Designing a minibinder against a FecR domain protein

The target is a FecR domain-containing protein from Hydrogenophaga: MRALIALSLALGLSSISSLSTAQSVLPESSRIGTFKQVEGEAWVGPAASRRTASSGDGVQVSDRLTTGKAGAATITLKDGTILTMGPDTAMDLSQFAFDSTTQEGNFLLDLLQGSVRVVTGLLGKVNPELFKVKTPTSVVGVRGTDFIVETEAAR

The starting binder has 66 residues: DDPNYRTPIKIRVKASDESLKDMKEIEKELRKQYKDKGIPSIIELYMIIEDGEPIFVLKARVKKQQ

A model of the two together, with the target as the first chain:
């Protein structure tokens, strides 16, 4: 009876080392941005299969990004745009294309609820008419270099 | 706070001659979109002081739809 306890604990520890596969979430060709900082709780992925977001995680078109009631997150896009999500925020990266050689592309951010601060990168500076923020009731073109958009959830 | 209205969009930006022009264009866009959808709205553009900085605020309130 006394020798049985020590061996079972060693086997349990070897299962934990398989968690190293979580960091290979996105191929480089599909990534449009990266989480730079996450405070509290945040999630990313298709709306039906979201996962916990951490600093260094990639994002892609059609991802839904969410933050908890005390959460915040900063995301940098490939054009240099910085998005900072406030608490209780949900948004979709609905469209993003950026050619670093021609600096052509577009961006559609669908803010479903909460708040986002936008510091515009090259897309917003070169082609401001192609950088849009959508809310449940409206779509507005980006104007300026550093602004905050807030919305309430649709019912 | 009128319980019959929602605030579907609020935009804040550092105040300047350029950003005032930009906010007025956004205000015009919002008024057209709500008019086209038949949504009664109150749209306000005003300035506040936040941390010693002048800030333009564009705030739209729309009547709740049940």
């Amino acid at each position: 009876m006394r020798a049985l306890i020590a061996l079972s604990l060693a086997l349990g520890l070897s299962s934990i080392s398989s968690l190293s596969t979580a960091q290979s979430v996105l191929p480089e060709s599909s990534r449009i941005g990266t989480f730079k900082q996450v405070e509290g709780e945040a999630w990313v992925g298709p709306a039906a299969s979201r996962r916990t977001a951490s600093s260094g995680d990639g994002v892609q078109v059609s991802d839904r990004l969410t933050t908890g009631k005390a959460g915040a997150a900063t995301i940098t896009l490939k054009d240099g745009t910085i998005l900072t999500m406030g608490p209780d925020t949900a948004m979709d990266l609905s469209q993003f294309a950026f050619d670093s050689t021609t600096q052509e592309g577009n961006f559609l951010l669908d803010l479903l609820q909460g708040s986002v601060r936008v510091v515009t990168g090259l897309l917003g500076k070169v082609n401001p008419e192609l950088f849009k923020v959508k809310t449940p009731t409206s779509v507005v073109g980006v104007r300026g270099t550093d602004f905050i958009v807030e919305t309430e959830a649709a019912r | 706070d009128d319980p019959n209205y929602r605030t579907p969009i609020k935009i804040r930006v550092k105040a300047s001659d350029e950003s005032l022009k930009d906010m007025k264009e956004i205000e015009k866009e919002l008024r057209k979109q709500y008019k086209d959808k038949g949504i009664p709205s109150i749209i306000e553009l005003y300035m506040i002081i936040e941390d010693g900085e002048p800030i333009f605020v564009l705030k739209a309130r729309v009547k709740k739809q049940q």

The site comprises two target strands and the loop between them, from Thr135 to Ala153. Below, residues numbered above 100 are the target's, and the rest are the binder's. The binder's first strand pairs with the target's backbone at Ile148 and Glu150, while its first helix lies across Thr137, Val140 and Arg143. All structures are computed, and each change in binding reflects how a structure prediction model scores that variant's interface, with nothing measured.

1. The first trial combines R12F and K32R. Arg12 pairs with the backbone of Ile148 and rests on its side chain, while Lys32, on the helix, has no lasting target contact. The variant is expected to be a stronger binder and becomes the current lead. Phe12 keeps the pairing and lies against both Ile148 and Glu150, and Arg32 stays clear of the target. A flat ring covering the strand's surface is a plausible cause, though the mutations are not separated.

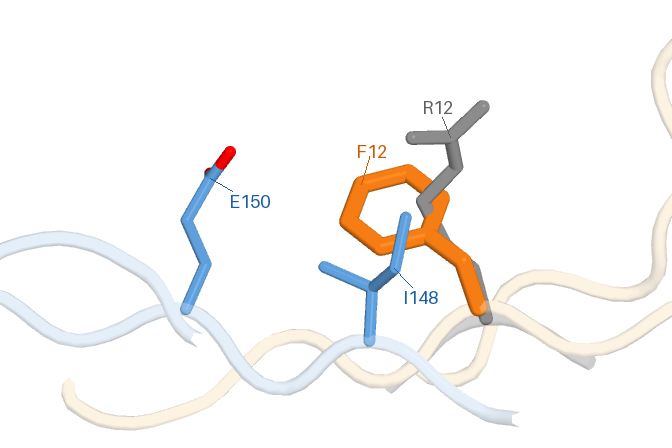
R12F beside Ile148 and Glu150, with the old side chain gray, the new one orange and target residues blue. Here and below, any dashes link polar atoms that lie close in one sampled model; the description keeps to bonds found in a majority of the models.

2. Next come K10L and K37Y. Lys10 makes backbone hydrogen bonds and a salt bridge with Glu150, and Lys37 hydrogen-bonds to the Thr137 backbone. The pair is computed to be unfavorable. Leu10 retains the pairing without the charge, Tyr37 finds no partner, and Thr7 and Pro8 lose hydrogen bonds to the target. Any of these polar losses could contribute.

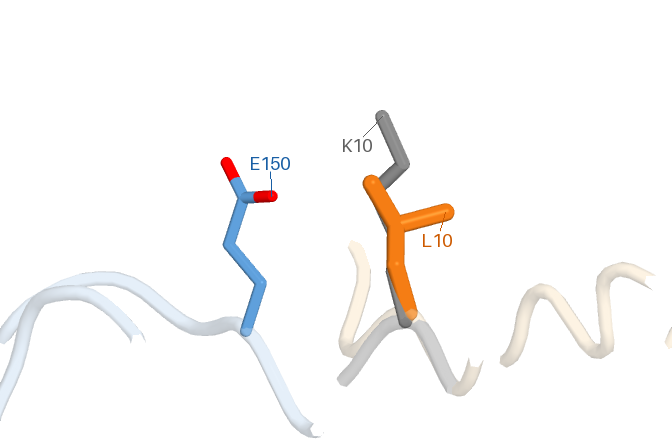
K10L next to the target's Glu150.

3. I9L alters a strand residue packed against Thr135 and Val149, and E50V alters a second-strand residue with no regular target contact. The result is superior by the score, so both mutations enter the current lead. Leu9 only grazes its target neighbors and Val50 remains out of contact, but Ile11 and Ile26 now reach Val142. The gain may come from better seating of the hydrophobic face, or from valine's preference for strands.

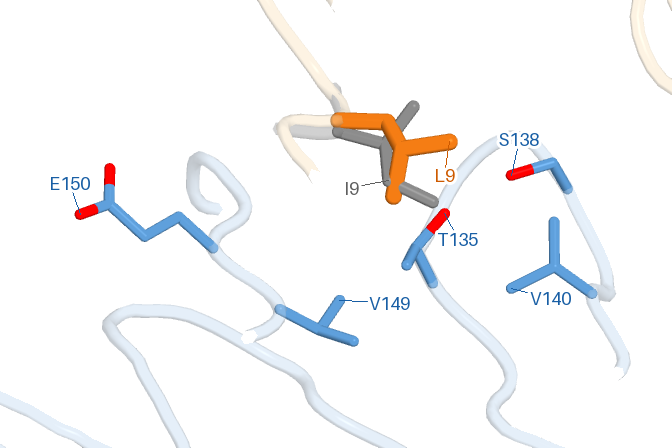
I9L among Thr135, Ser138, Val140, Val149 and Glu150.

4. This trial pairs F12Y with I26V. Phe12 covers Ile148 and Glu150, and Ile26 sits against Val140 and Val142. Predicted binding is essentially unchanged, and the current lead stays. Tyr12 adds a hydrogen bond to Glu150, Val26 keeps both valine contacts, and Met23 joins in at Val142. These conservative changes seem tolerated, although opposing effects could cancel.

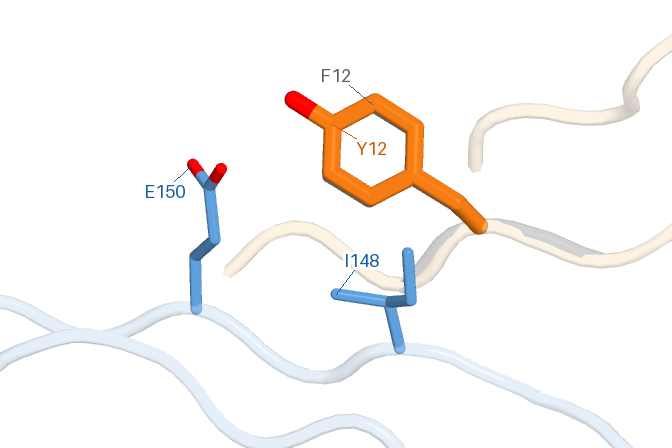
F12Y alongside Ile148 and Glu150.

5. P8V is tried alone. Pro8 leans on Thr137, and its backbone hydrogen-bonds to Thr151. The mutation is computed to be favorable and is carried into the current lead. Val8 makes the same contacts, while Thr7 loses a hydrogen bond to Glu152, so the contacts do not explain the gain. Valine may simply suit the strand better than proline, whose ring constrains the backbone and leaves no amide hydrogen.

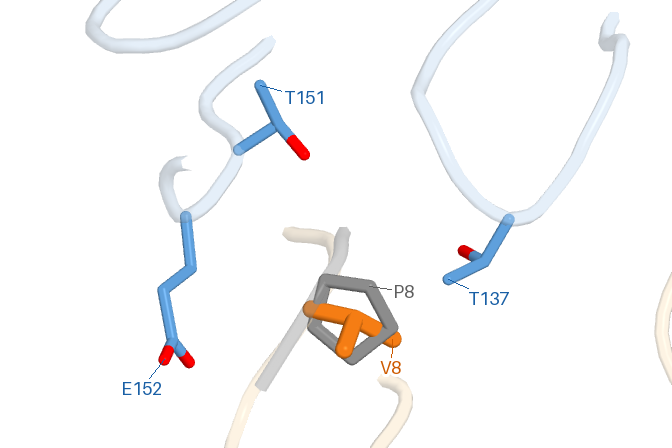
P8V with Thr137, Thr151 and Glu152.

6. R6H and Q33A replace two polar residues: Arg6 forms a salt bridge with Glu152, and Gln33 hydrogen-bonds to the Val139 backbone. A weaker binder is expected. His6 only brushes Glu152, Ala33 no longer reaches the target, and both Ile26 and Leu30 come off Val140. Gln33 may help hold the helix against that valine.

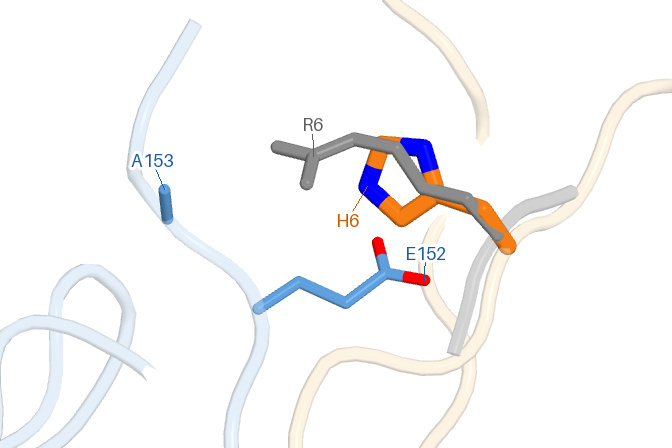
R6H near Glu152 and Ala153.

7. L9I and F12R restore two starting residues, replacing the lightly touching Leu9 and the Phe12 that covers Ile148. By the score, this variant is inferior. Ile9 packs against Thr135 and Val149, and Arg12 gains a salt bridge with Glu150, but Ile11 shifts from Val140 and Val142 to Val149. The new charge pair apparently cannot make up for the altered hydrophobic packing.

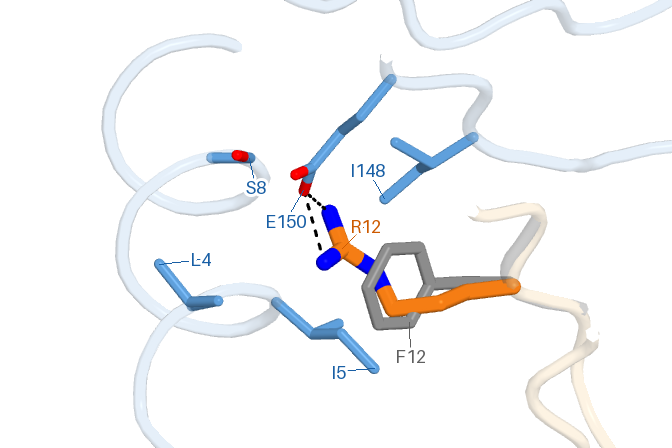
F12R near Ile148 and Glu150, with the old binder laid onto the new pose.

8. Now I11P is combined with K37R. Ile11 nestles against Val140 and Val142, while Lys37 bonds to the Thr137 backbone. The variant is expected to be a much weaker binder. The model cannot place it on the target with confidence, so there are no new contacts to read. Proline in the middle of the pairing strand is the likelier culprit, since it would disrupt the sheet, but K37R is not tested alone.

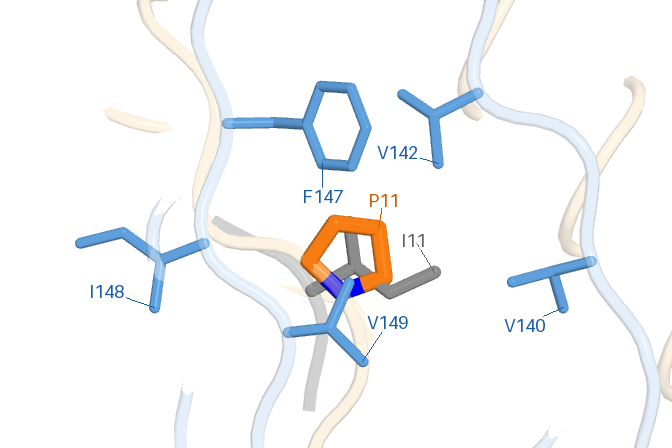
I11P near Val140, Val142 and Phe147 to Val149, with the variant laid onto the earlier design's pose.

9. Q33Y and Y34L change neighbors on the helix. Gln33 bonds to the Val139 backbone, and Tyr34 both packs against and hydrogen-bonds to Thr137. Together they are computed to be strongly unfavorable. Tyr33 touches Thr137, but Leu34 loses the target, Lys37 loses its hydrogen bond, and Leu30 and Ile11 leave Val140 and Val142, respectively. Removing the helix's polar anchors probably unseats it, despite new strand contacts at Glu150 and Glu152.

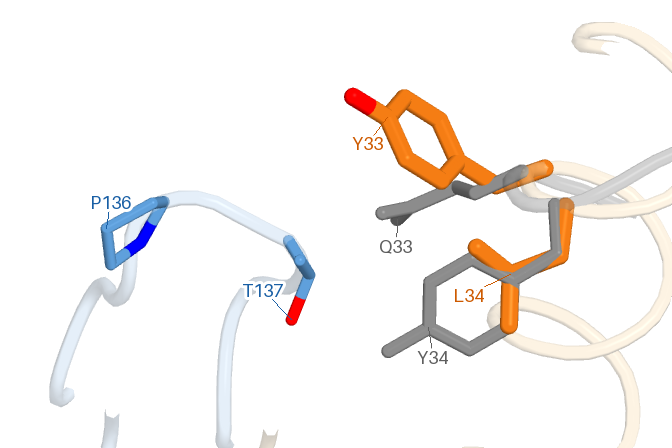
Q33Y and Y34L by Pro136 and Thr137, with the old binder laid onto the new pose.

10. The mutations here are L9Y and D22E. Leu9 skims the target around Thr135 and Val149, while Asp22 rests on Arg143 and hydrogen-bonds to the backbone of Arg143 and Gly144. The outcome is far inferior by the score. Glu22 preserves those bonds and adds Val142. Tyr9 packs extensively and bonds to the backbone of Val133 and Val140, while Ile11 loses Val140 and Arg6 loses Glu152. The bulky ring may crowd the interface, which would make its extra contacts misleading.

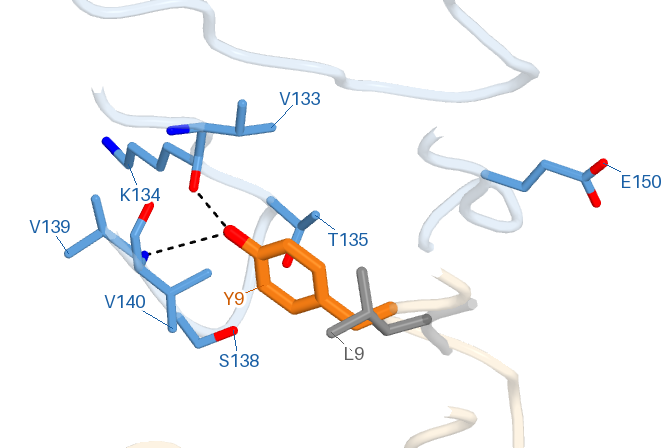
L9Y amid Val133, Thr135, Ser138 and Val140.

11. Q33E and K37F replace the helix residues that bond to the backbone of Val139 and Thr137, respectively. This is expected to be a weaker binder. Glu33 is modelled as keeping its bond and touching Ser138, but Phe37 has no stable contact, and Ile11 and Ile26 both lose Val142. As in trial 2, an aromatic ring at position 37 fails to replace lysine's hydrogen bond, which may account for part of the loss.

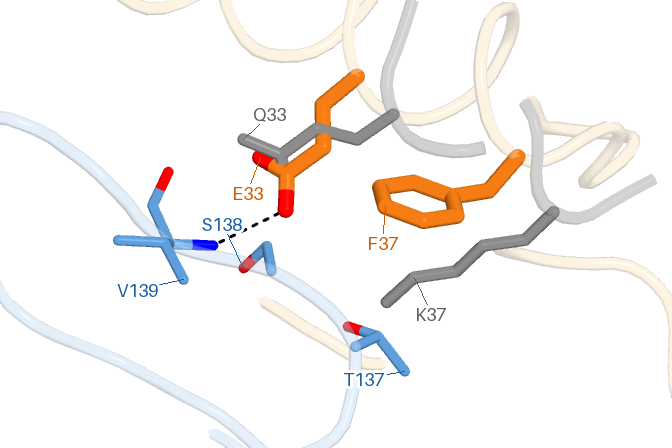
Q33E and K37F beside Thr137, Ser138 and Val139.

12. R6K swaps the arginine paired with Glu152 for another positive residue. The mutation is computed to be about neutral and is not adopted. Lys6 makes no persistent target contact, so the salt bridge looks dispensable. That points toward Q33A as the costlier mutation in trial 6, without proving it.

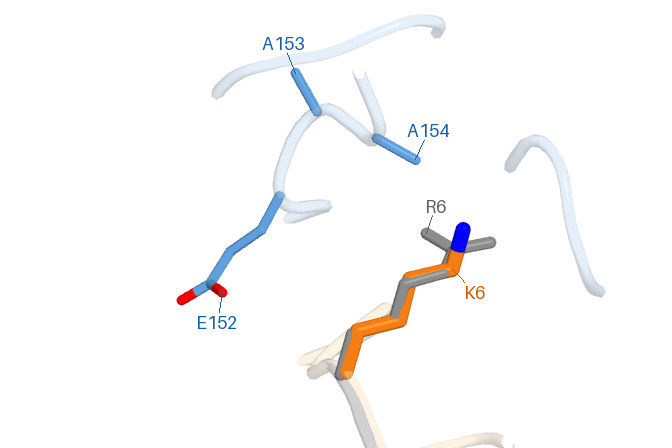
R6K near Glu152, Ala153 and Ala154.

13. K10E is tried with L30M. Lys10 pairs with and lies against Glu150, and Leu30 contacts Val140. The score marks this variant as inferior. Met30 keeps Val140 and adds Ser138, whereas Glu10, though still paired through the backbone, puts a negative charge close to Glu150. Repulsion is the simplest inference.

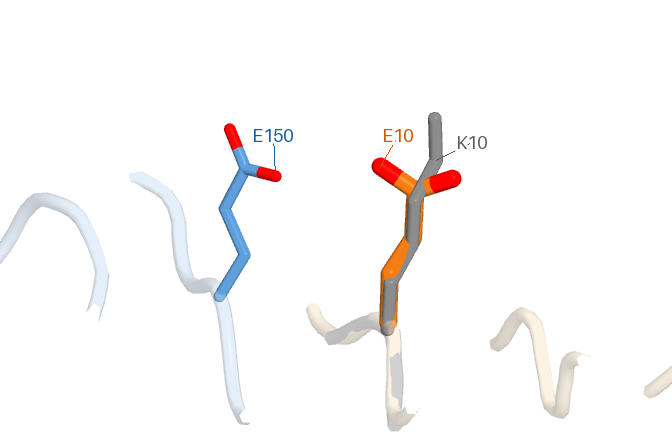
K10E facing the target's Glu150.

14. V8K and D22L act at opposite ends of the site. Val8 contacts Thr137 and Thr151, and Asp22 bonds to the backbone of Arg143 and Gly144. A much weaker binder is expected. Lys8 gains a salt bridge with Glu152 and a hydrogen bond to Ala153, and Glu25 pairs with Arg143. Leu22, however, only rests on Arg143, and Ile11 loses Val142. A looser hold on the loop or a less strand-favoring residue at position 8 could be responsible.

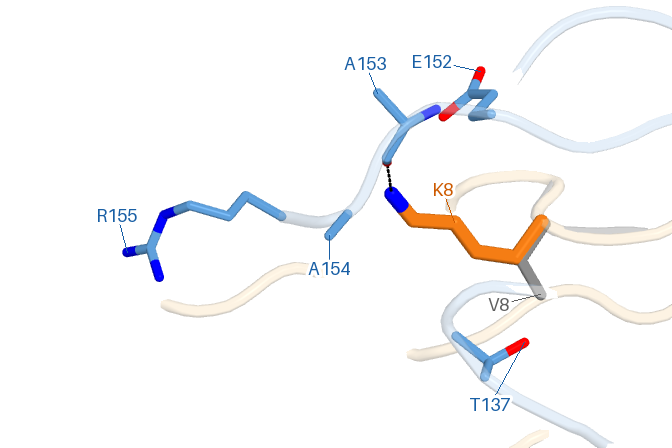
V8K near Thr137, Glu152 and Ala153, with the old binder laid onto the new pose.

15. D22W changes the same loop-binding aspartate on its own. The score is roughly level, leaving the current lead in place. Trp22 bonds to the Gly141 backbone and spreads over Val142, Arg143, Gly144 and Phe147. Glu25 again pairs with Arg143, but Ile11 loses both valines. The broad ring seems to compensate for the lost contacts, so aspartate is not the only way to hold this loop.

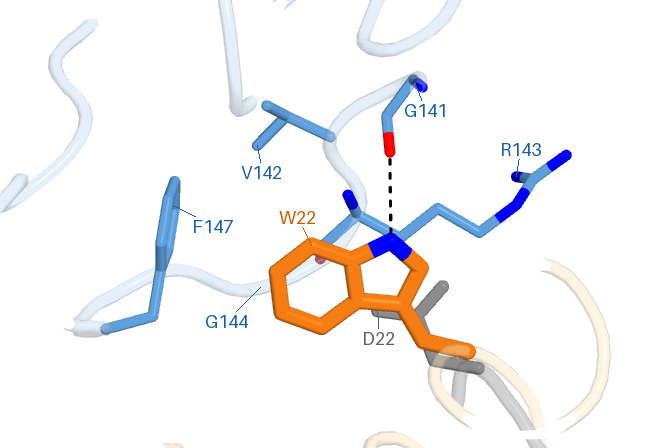
D22W against Gly141 to Gly144 and Phe147.

16. K10N replaces the lysine lying along Glu150 with a neutral amide. No appreciable change in binding is computed, and the current lead keeps Lys10. Asn10 maintains the backbone pairing and hydrogen-bonds to Glu150. A positive charge therefore seems optional when the side chain can still donate a hydrogen bond.

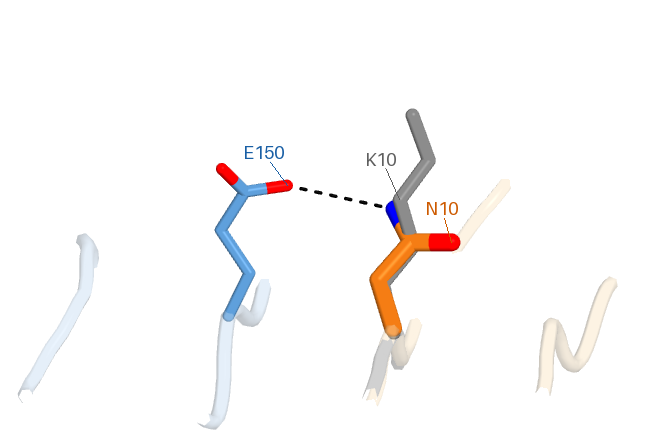
K10N beside the target's Glu150.

17. V8Q is combined with F12R, replacing the residues that pack against Thr137 and Ile148. The combination is computed to be unfavorable. Gln8 adds Pro136, Thr7 takes over from Arg6 at Glu152, and Arg12 forms a salt bridge with Glu150. Yet Ile11 again leaves Val140 and Val142. The resemblance to trial 7 casts suspicion on Arg12, though neither trial isolates it.

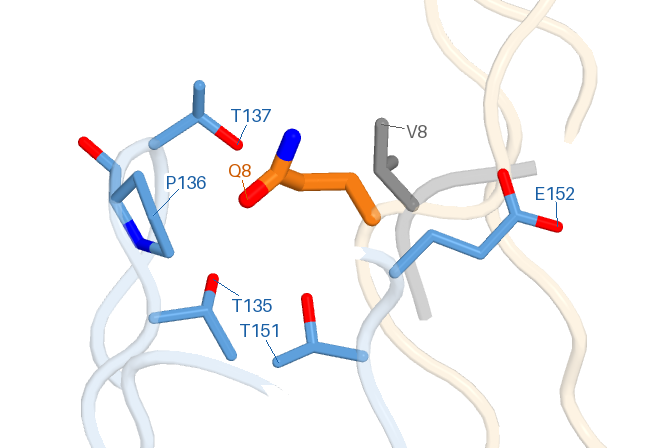
V8Q near Pro136, Thr137, Thr151 and Glu152.

18. I11T puts a smaller, polar side chain where isoleucine meets Val140 and Val142. By the score it is far inferior. Thr11 bonds to the Ile148 backbone but packs against neither valine, and Leu30 loses Val140 as Leu9 gains it. Because threonine suits strands well, this single mutation suggests that the position needs hydrophobic bulk.

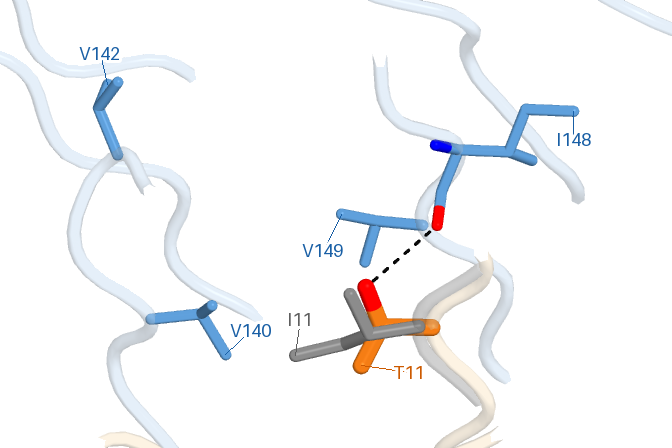
I11T among Val140, Val142, Ile148 and Val149.

The best design overall comes from trial 5. It carries P8V, I9L, R12F, K32R and E50V, and is expected to be a much stronger binder than the starting design.

Its sequence is: DDPNYRTVLKIFVKASDESLKDMKEIEKELRRQYKDKGIPSIIELYMIIVDGEPIFVLKARVKKQQ

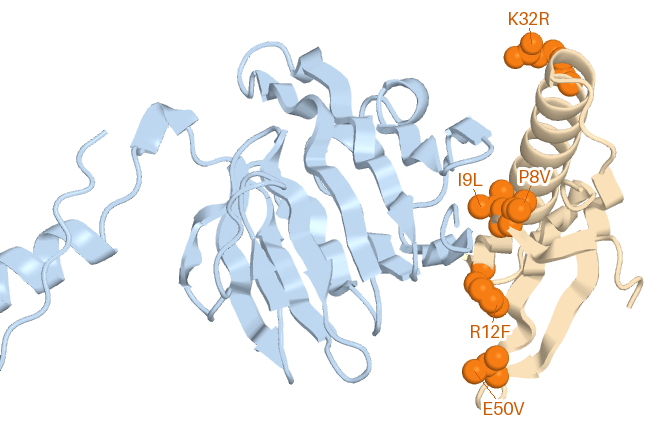
The final complex, with the target pale blue, the binder pale orange and side chains that differ from the start as orange spheres.

For this target, the predictions favor a regular binder strand paired with Ile148 and Glu150. Along it, they prefer valine to proline at position 8, leucine at 9, lysine or asparagine at 10, and an aromatic ring at 12. Ile11 has the clearest support, covering Val140 and Val142 together with aliphatic helix residues at 26 and 30. Around that hydrophobic center, Gln33, Tyr34 and Lys37 hydrogen-bond to Thr137 and Val139, while aspartate or tryptophan at 22 holds the Arg143 loop.

The predictions argue against a polar residue at 11. On the evidence of paired mutations, they also disfavor proline at 11, tyrosine at 9, an acid at 10, aromatics at 37 and removal of the helix's hydrogen bonds. Added salt bridges bring no evident gain in predicted binding when they come at the expense of packing on the target's valines.